The target is a galectin from Mizuhopecten yessoensis.

Target sequence: MPIPGDMTAGRIVTISGTPRTGCKRFTINLECVKTAIKDIAFHIDVRMQRLGHSHQVIRNSCIRGRWGDEEKHVPYFPFQANASFDITILSEHDMFKVAVNNQHFTEFYHRMLKLDRINVINISGDVQLTKISFQ

Starting binder sequence: MIDLPISDKVILIGIDEDNAVVVREKDGKYTMEFYSKGKLLKAVKLKSKKEVDKELEKFKKAVKKAKKAKQ

The two are predicted to dock like this:
């Protein structure tokens, strides 16, 4: 039985949920939490704005308290309020590959190299979660 | 594989290779599920994040003590 959060190469996590009516934002963090220190190896920030703002999926890291460069480019926006999604994060040697609803979405090259130290998956925001699975 | 009921916030914490904790929060109420080797050991309901943190530390200490006893 794999430990949740350990994201060495070959590991897969799938997160299933539905953004609620009126959802403005939800986030998924893969974190390394030890004692009082929290690093975010991979931050996915889904922003669903209704009035006048573009939808965004911002990816970043926060290592030793410092946010890295935001990655904002996406090929499409796959999330909709009240529509279920499956987000799959596959760890490869050089990067995380992210699929949404079984369609490739984006890649995020590793910034934190100690992927075996990832021990927390933190999902928050206005989303109903139905399943988290690990392979 | 861990299936989660509908919740406002979910934090999944890996303690070590064998032990994990799932914390779910809905409407200010917390549920903690403690897993060992993929099997649910216990679930507790708590009314605050402070109580959750306390139970988490208790579990971490129990896991550490159990590992030392096996060596």
């Amino acid at each position: 039985m794999p430990i949740p959060g350990d994201m060495t190469a070959g590991r897969i996590v799938t997160i299933s949920g539905t953004p609620r009516t009126g959802c403005k934002r939800f986030t998924i963090n893969l974190e390394c939490v030890k004692t009082a220190i929290k690093d975010i190896a991979f931050h996915i920030d889904v922003r669903m704005q209704r009035l006048g703002h573009s939808h965004q999926v911002i990816r970043n890291s926060c290592i030793r308290g410092r946010w890295g460069d935001e990655e904002k480019h996406v090929p499409y926006f796959p999330f909709q309020a009240n529509a279920s999604f499956d987000i799959t994060i596959l760890s490869e040697h050089d990067m995380f590959k992210v699929a949404v609803n079984n369609q490739h979405f984006t890649e995020f090259y590793h910034r934190m190299l100690k992927l075996d130290r990832i021990n927390v998956i933190n999902i928050s925001g206005d989303v109903q979660l139905t399943k988290i699975s690990f392979q | 594989m861990i299936d989660l009921p509908i919740s406002d916030k979910v934090i999944l914490i890996g303690i070590d290779e064998d032990n994990a904790v799932v914390v779910r929060e809905k409407d200010g109420k917390y549920t903690m599920e403690f897993y060992s080797k993929g099997k649910l050991l216990k679930a507790v309901k708590l009314k605050s994040k402070k109580e959750v943190d306390k139970e988490l530390e208790k579990f971490k200490k129990a896991v550490k003590k159990a590992k030392k006893a096996k060596q």

All structures here are computed, and every statement about binding is a prediction drawn from them rather than a measurement.

The E17Y/N19D variant of the binder is predicted to lose affinity. In the parent, here the starting design, loop residue Glu17 only grazes target Met1 and Ile3, and Asn19, in the third strand, makes no lasting contact. The mutant, with an aromatic ring at one position and a new negative charge at the other, cannot be placed on the target with confidence. Such sparse contacts do not explain the loss, and neither substitution is kept.

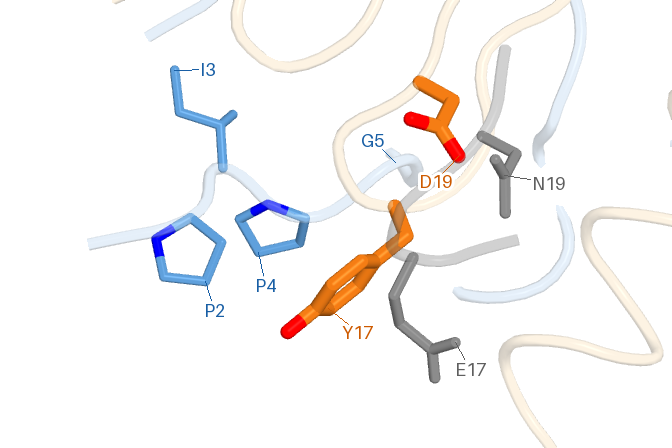
E17Y/N19D near target Pro2, Ile3, Pro4 and Gly5, with old side chains in gray, new ones in orange and target residues in blue. Only one of the repeated predictions is pictured each time, with dashes for its possible hydrogen bonds; the discussion ignores those that don't recur across predictions.

For K9S/V10I/L12R, the computed consequence is that binding worsens. All three positions lie in the binder's second strand, which pairs with a target strand through backbone hydrogen bonds from Val10 to target Ile123 and from Leu12 to target Ile121. Binder Lys9 rests on target Ser124, Val10 on Leu129, and Leu12 on Pro4 and Phe134. No reliable complex emerges for the mutant. A charged arginine among those nonpolar groups is the likeliest cause, although this mutant alone cannot separate the three substitutions.

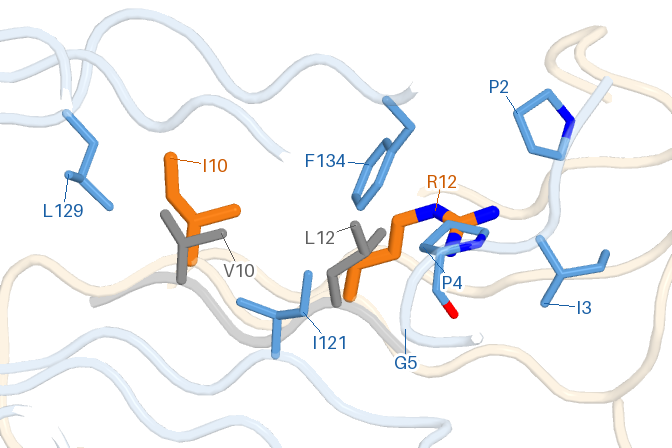
L12R and V10I laid onto the parent's pose, with target Pro4, Ile121, Leu129 and Phe134 among the residues drawn.

Incorporating I6P is expected to boost affinity. Position 6 lies in the loop between the binder's first two strands, and proline packs against target Gln128 just as isoleucine does. The new contact appears nearby, where binder Leu4 now meets target Thr130. Proline restricts the backbone, and may thereby hold the loop in a shape that seats the first strand better. This mutant becomes the parent.

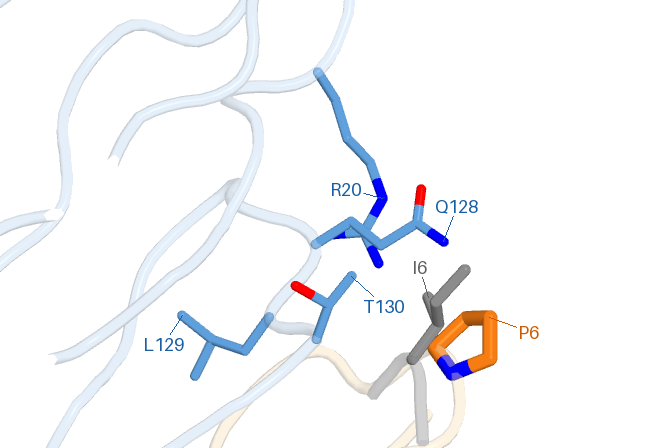
I6P with target Arg20, Gln128, Leu129 and Thr130.

The D3A/P5R variant is predicted to lose a great deal of affinity. In the parent, Asp3 of the first strand brushes target Thr130, and Pro5 in the following loop brushes target Leu129. The mutant has no dependable binding mode. Losing such light contacts hardly accounts for so large an effect. Removing an acid and adding a base makes this segment more positive, which may be unfavorable near target Arg20 and Lys131, but that is an inference.

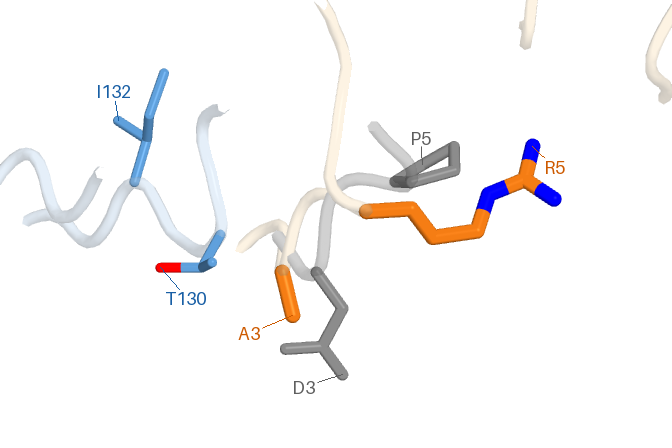
D3A/P5R with target Thr130 and Ile132.

With L4K/P5K/D18F, modelled binding worsens. Binder Leu4 is the well-connected residue of the three: it lies along target Leu129, Thr130, Lys131 and Ile132, and forms a backbone hydrogen bond with Thr130. Binder Pro5 and Asp18, both in loops, only skim target Leu129 and Ile3, respectively. The mutant's position on the target is uncertain. Lysine at position 4 plausibly suits the nonpolar neighbors poorly, though the other substitutions may contribute.

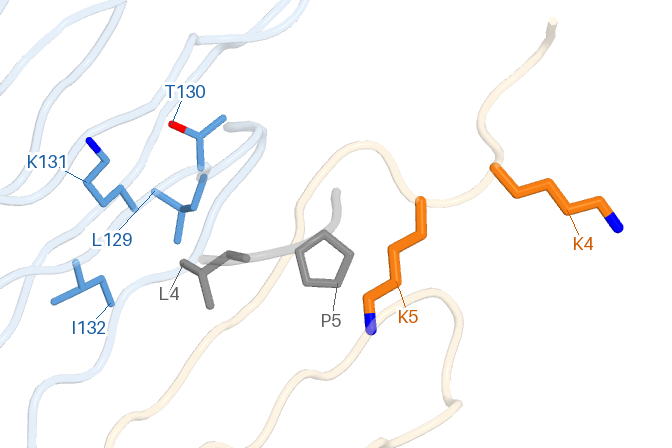
L4K and P5K laid onto the parent's pose beside target Leu129, Thr130, Lys131 and Ile132.

Incorporating K9Q/I11T/E17D is predicted to raise affinity. Positions 9 and 11 point from the same face of the second strand. In the parent, binder Lys9 packs on target Ser124 and Ile11 on target Asn122. In the mutant, Gln9 retains the Ser124 contact, and both Gln9 and Thr11 hydrogen-bond to Asn122. Binder Asp17 gives up the faint contact that glutamate makes with target Ile3. The gain probably comes from giving a target amide polar partners, with threonine retaining the branched shape that favors a strand, but no single substitution can be credited. All three pass into the new parent.

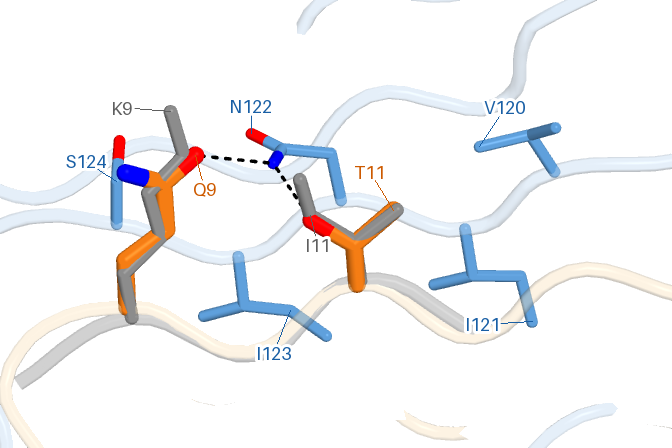
K9Q and I11T alongside the target segment from Val120 to Ser124, including Asn122.

The L4E/L12K variant suffers a large loss of predicted affinity. In the parent, binder Leu4 lies against target Leu129 and Ile132, while Leu12 sits among target Pro4, Ile121 and Phe134. With both leucines replaced, no convincing complex is found. Charged groups pay heavily for leaving water, and these hydrocarbon surroundings would offer little in return. How the loss divides between the two positions is unresolved.

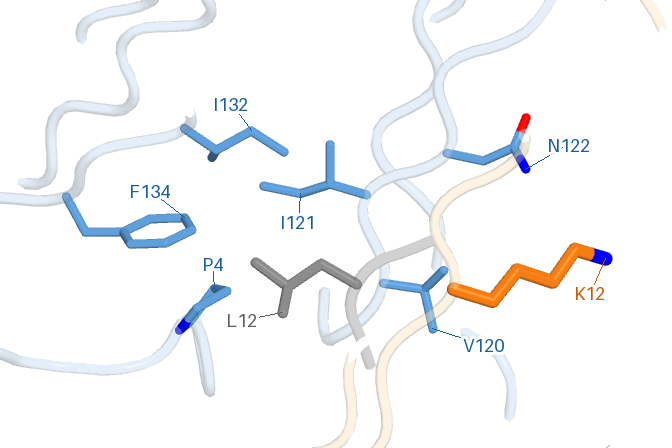
L12K laid onto the parent's pose, with target Pro4, Ile121, Ile132 and Phe134 among its neighbors.

In the case of I2V, computed binding holds. Binder Ile2, in the first strand, touches target Met1 and makes a backbone hydrogen bond with target Ile132. The shorter valine loses the former and keeps the latter, while binder Leu12 picks up a contact with Ile132. The backbone pairing seems to matter more here than the extra carbon. The parent retains isoleucine.

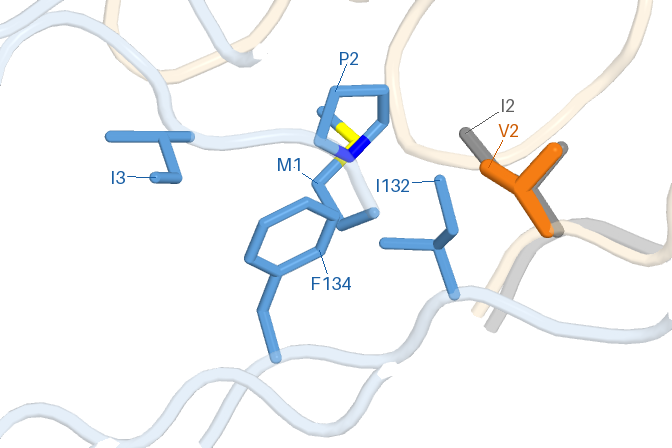
I2V with target Met1, Pro2, Ile3, Ile132 and Phe134.

Incorporating N19E is expected to reduce affinity. Asparagine and glutamate alike barely reach target Ile3 from the binder's third strand, yet the hydrogen bond between binder Gln9 and target Asn122 disappears. Local contacts do not explain this distant effect. Both mutants with an acid at position 19 fare worse, which suggests that negative charge is unwelcome there, and Asn19 stays.

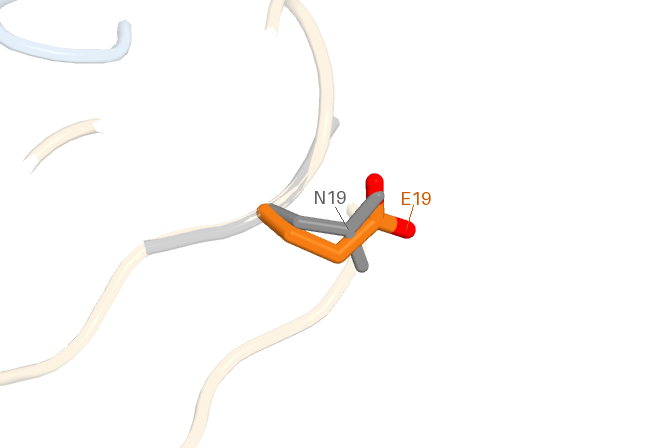
N19E, with no target residue close enough to be drawn.

The A20S variant is predicted to keep its affinity. Binder Ala20, in the third strand, packs against target Ile3, whereas the more polar serine hardly touches it. Elsewhere, binder Leu12 loses its contact with target Pro4, and the backbone of binder Gly14 gains a hydrogen bond to target Asn119. These small changes appear to offset one another, and the parent is unchanged.

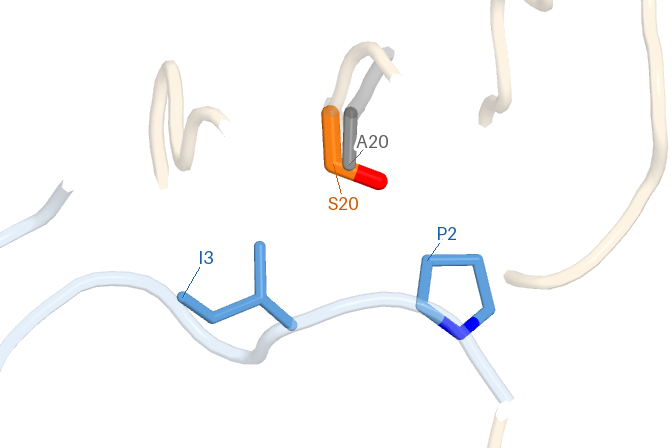
A20S beside target Pro2 and Ile3.

When V10H is introduced, modelled binding worsens. Histidine preserves both the backbone hydrogen bond to target Ile123 and the packing on target Leu129, and binder Leu12 gains a contact with target Ile132. However, binder Gln9 loses its hydrogen bond to target Asn122, and binder Ala20 no longer packs on target Ile3. A larger, polar ring may fit this aliphatic patch less well than valine and nudge the binder out of position.

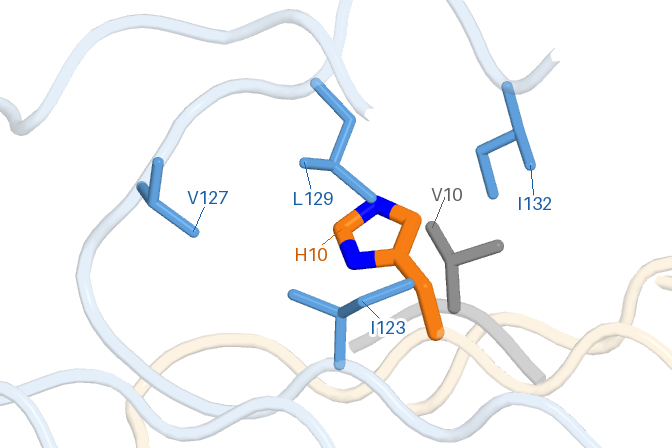
V10H among target Ile123, Val127, Leu129 and Ile132.

Incorporating L12R alone is predicted to reduce affinity sharply. The parent's Leu12 combines a backbone hydrogen bond to target Ile121 with side-chain packing on target Pro4, Ile121 and Phe134. With arginine, the binder finds no well-defined place on the target. This one substitution is therefore enough to disrupt the modelled complex, most likely by forcing a charge into a hydrophobic site. The same reasoning fits the earlier mutants carrying arginine or lysine here.

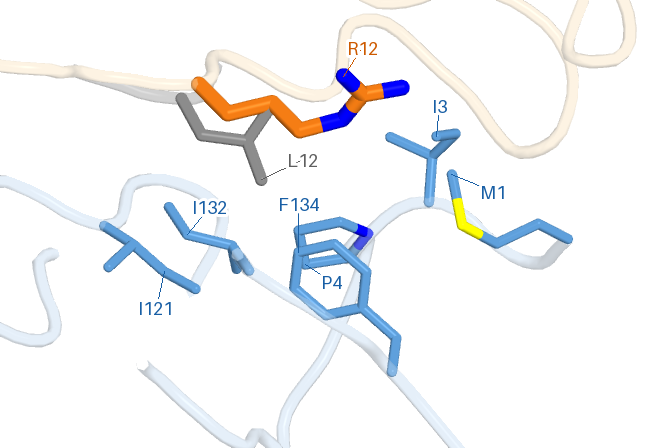
L12R laid onto the parent's pose, with target Pro4, Ile121, Ile132 and Phe134 among the residues drawn.

The D3S/V10A/A20G variant loses affinity in the prediction. Binder Ser3 skims target Thr130 and Lys131 much as aspartate does. Binder Ala10 keeps the backbone bond to target Ile123 but no longer packs on Leu129, and binder Gly20 retains only a trace of the contact with target Ile3. Binder Leu12 gains a contact with target Ile132, while the bond from binder Gln9 to target Asn122 is again lost. Thinner nonpolar packing is a reasonable explanation, though no one substitution is isolated.

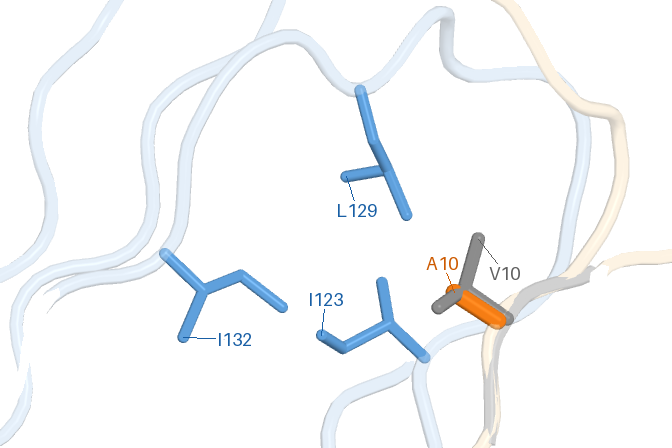
V10A with target Ile123, Leu129 and Ile132.

For M1D/Q9V/I13L, the prediction is that binding worsens. At the binder's amino terminus, aspartate packs on target Lys131 as methionine does, without forming a salt bridge. Binder Leu13 keeps isoleucine's contact with target Val120 and adds one with Asn119. The clearest loss is at binder position 9, where valine cannot hydrogen-bond to target Asn122 and only grazes that residue, Ile123 and Ser124. This may account for the decline, although the other substitutions cannot be excluded.

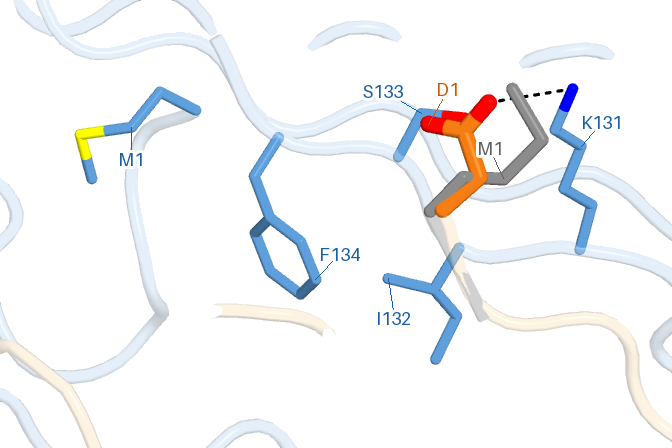
M1D with target Met1, Lys131, Ile132, Ser133 and Phe134.

Incorporating Q9N is not expected to alter affinity appreciably. Asparagine is one methylene shorter than glutamine, yet still hydrogen-bonds to target Asn122 and packs on target Ser124. The amide group thus appears more important than its exact reach. Gln9 remains in the parent.

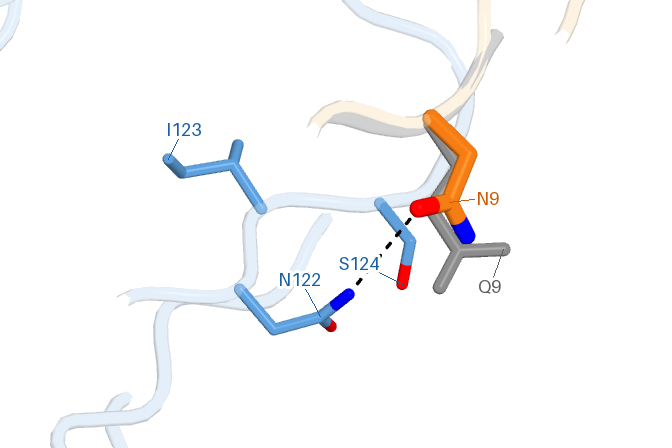
Q9N with target Asn122, Ile123 and Ser124.

The P5G/D17E variant is predicted to gain greatly in affinity. Neither loop residue makes steady contact in the parent, and the replacements add little directly: binder Gly5 brushes target Gly125 and Asp126, and binder Glu17, restored from the starting design, brushes target Pro4. The larger change is a shift in pose. Binder Ile2 moves its backbone hydrogen bond from target Ile132 to Leu129, and binder Met1 settles on target Gln128 and Thr130. Binder Leu4 leaves target Ile132, and Val10 leaves target Leu129. Glycine's flexibility may let the first strand slide into a better register, although a contribution from Glu17 cannot be ruled out. Both substitutions are retained.

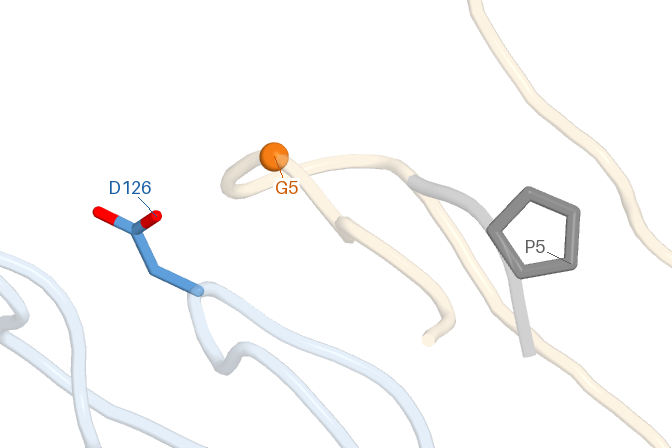
P5G near target Asp126, with the parent laid onto the new pose.

This mutant is the best design overall. It differs from the start by P5G/I6P/K9Q/I11T, and has a confidently modelled interface and far better predicted binding.

Final binder sequence: MIDLGPSDQVTLIGIDEDNAVVVREKDGKYTMEFYSKGKLLKAVKLKSKKEVDKELEKFKKAVKKAKKAKQ

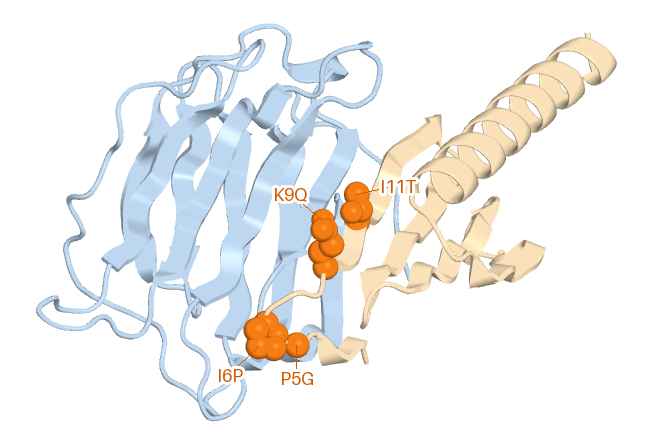
The whole final complex, with the target in pale blue, the binder in pale orange and side chains that differ from the start as orange spheres.

The predictions favor a binder that pairs its backbone with two target segments. In the final design, binder Ile2 and Leu4 bond to target Leu129 and Val127, while binder Asp8, Val10, Leu12 and Gly14 bond to target Gly125, Ile123, Ile121 and Asn119, respectively.

Aliphatic side chains are favored at binder positions 4, 10 and 12. Leu4 covers target Ile123, Val127 and Leu129, Val10 meets Ile132, and Leu12, the best-supported requirement, lies among Pro2, Ile121, Ile132 and Phe134. Around this core, binder Ile13 rests on target Val120, Ala20 on Pro4, and Val22 and Tyr35 on Pro2.

Polar target residues call for polar partners: an amide at binder position 9 and threonine at 11 for target Asn122, and aspartate at 3, which forms a salt bridge with target Arg20 and a hydrogen bond with Gln128. Glycine followed by proline is the favored sequence at binder positions 5 and 6.

Above all, the predictions disfavor a positive charge at binder position 12. They also argue against histidine at 10 and an acid at 19. On the weaker evidence of combined substitutions, they discourage a charge at 4, a basic residue at 5, valine at 9 and alanine at 10.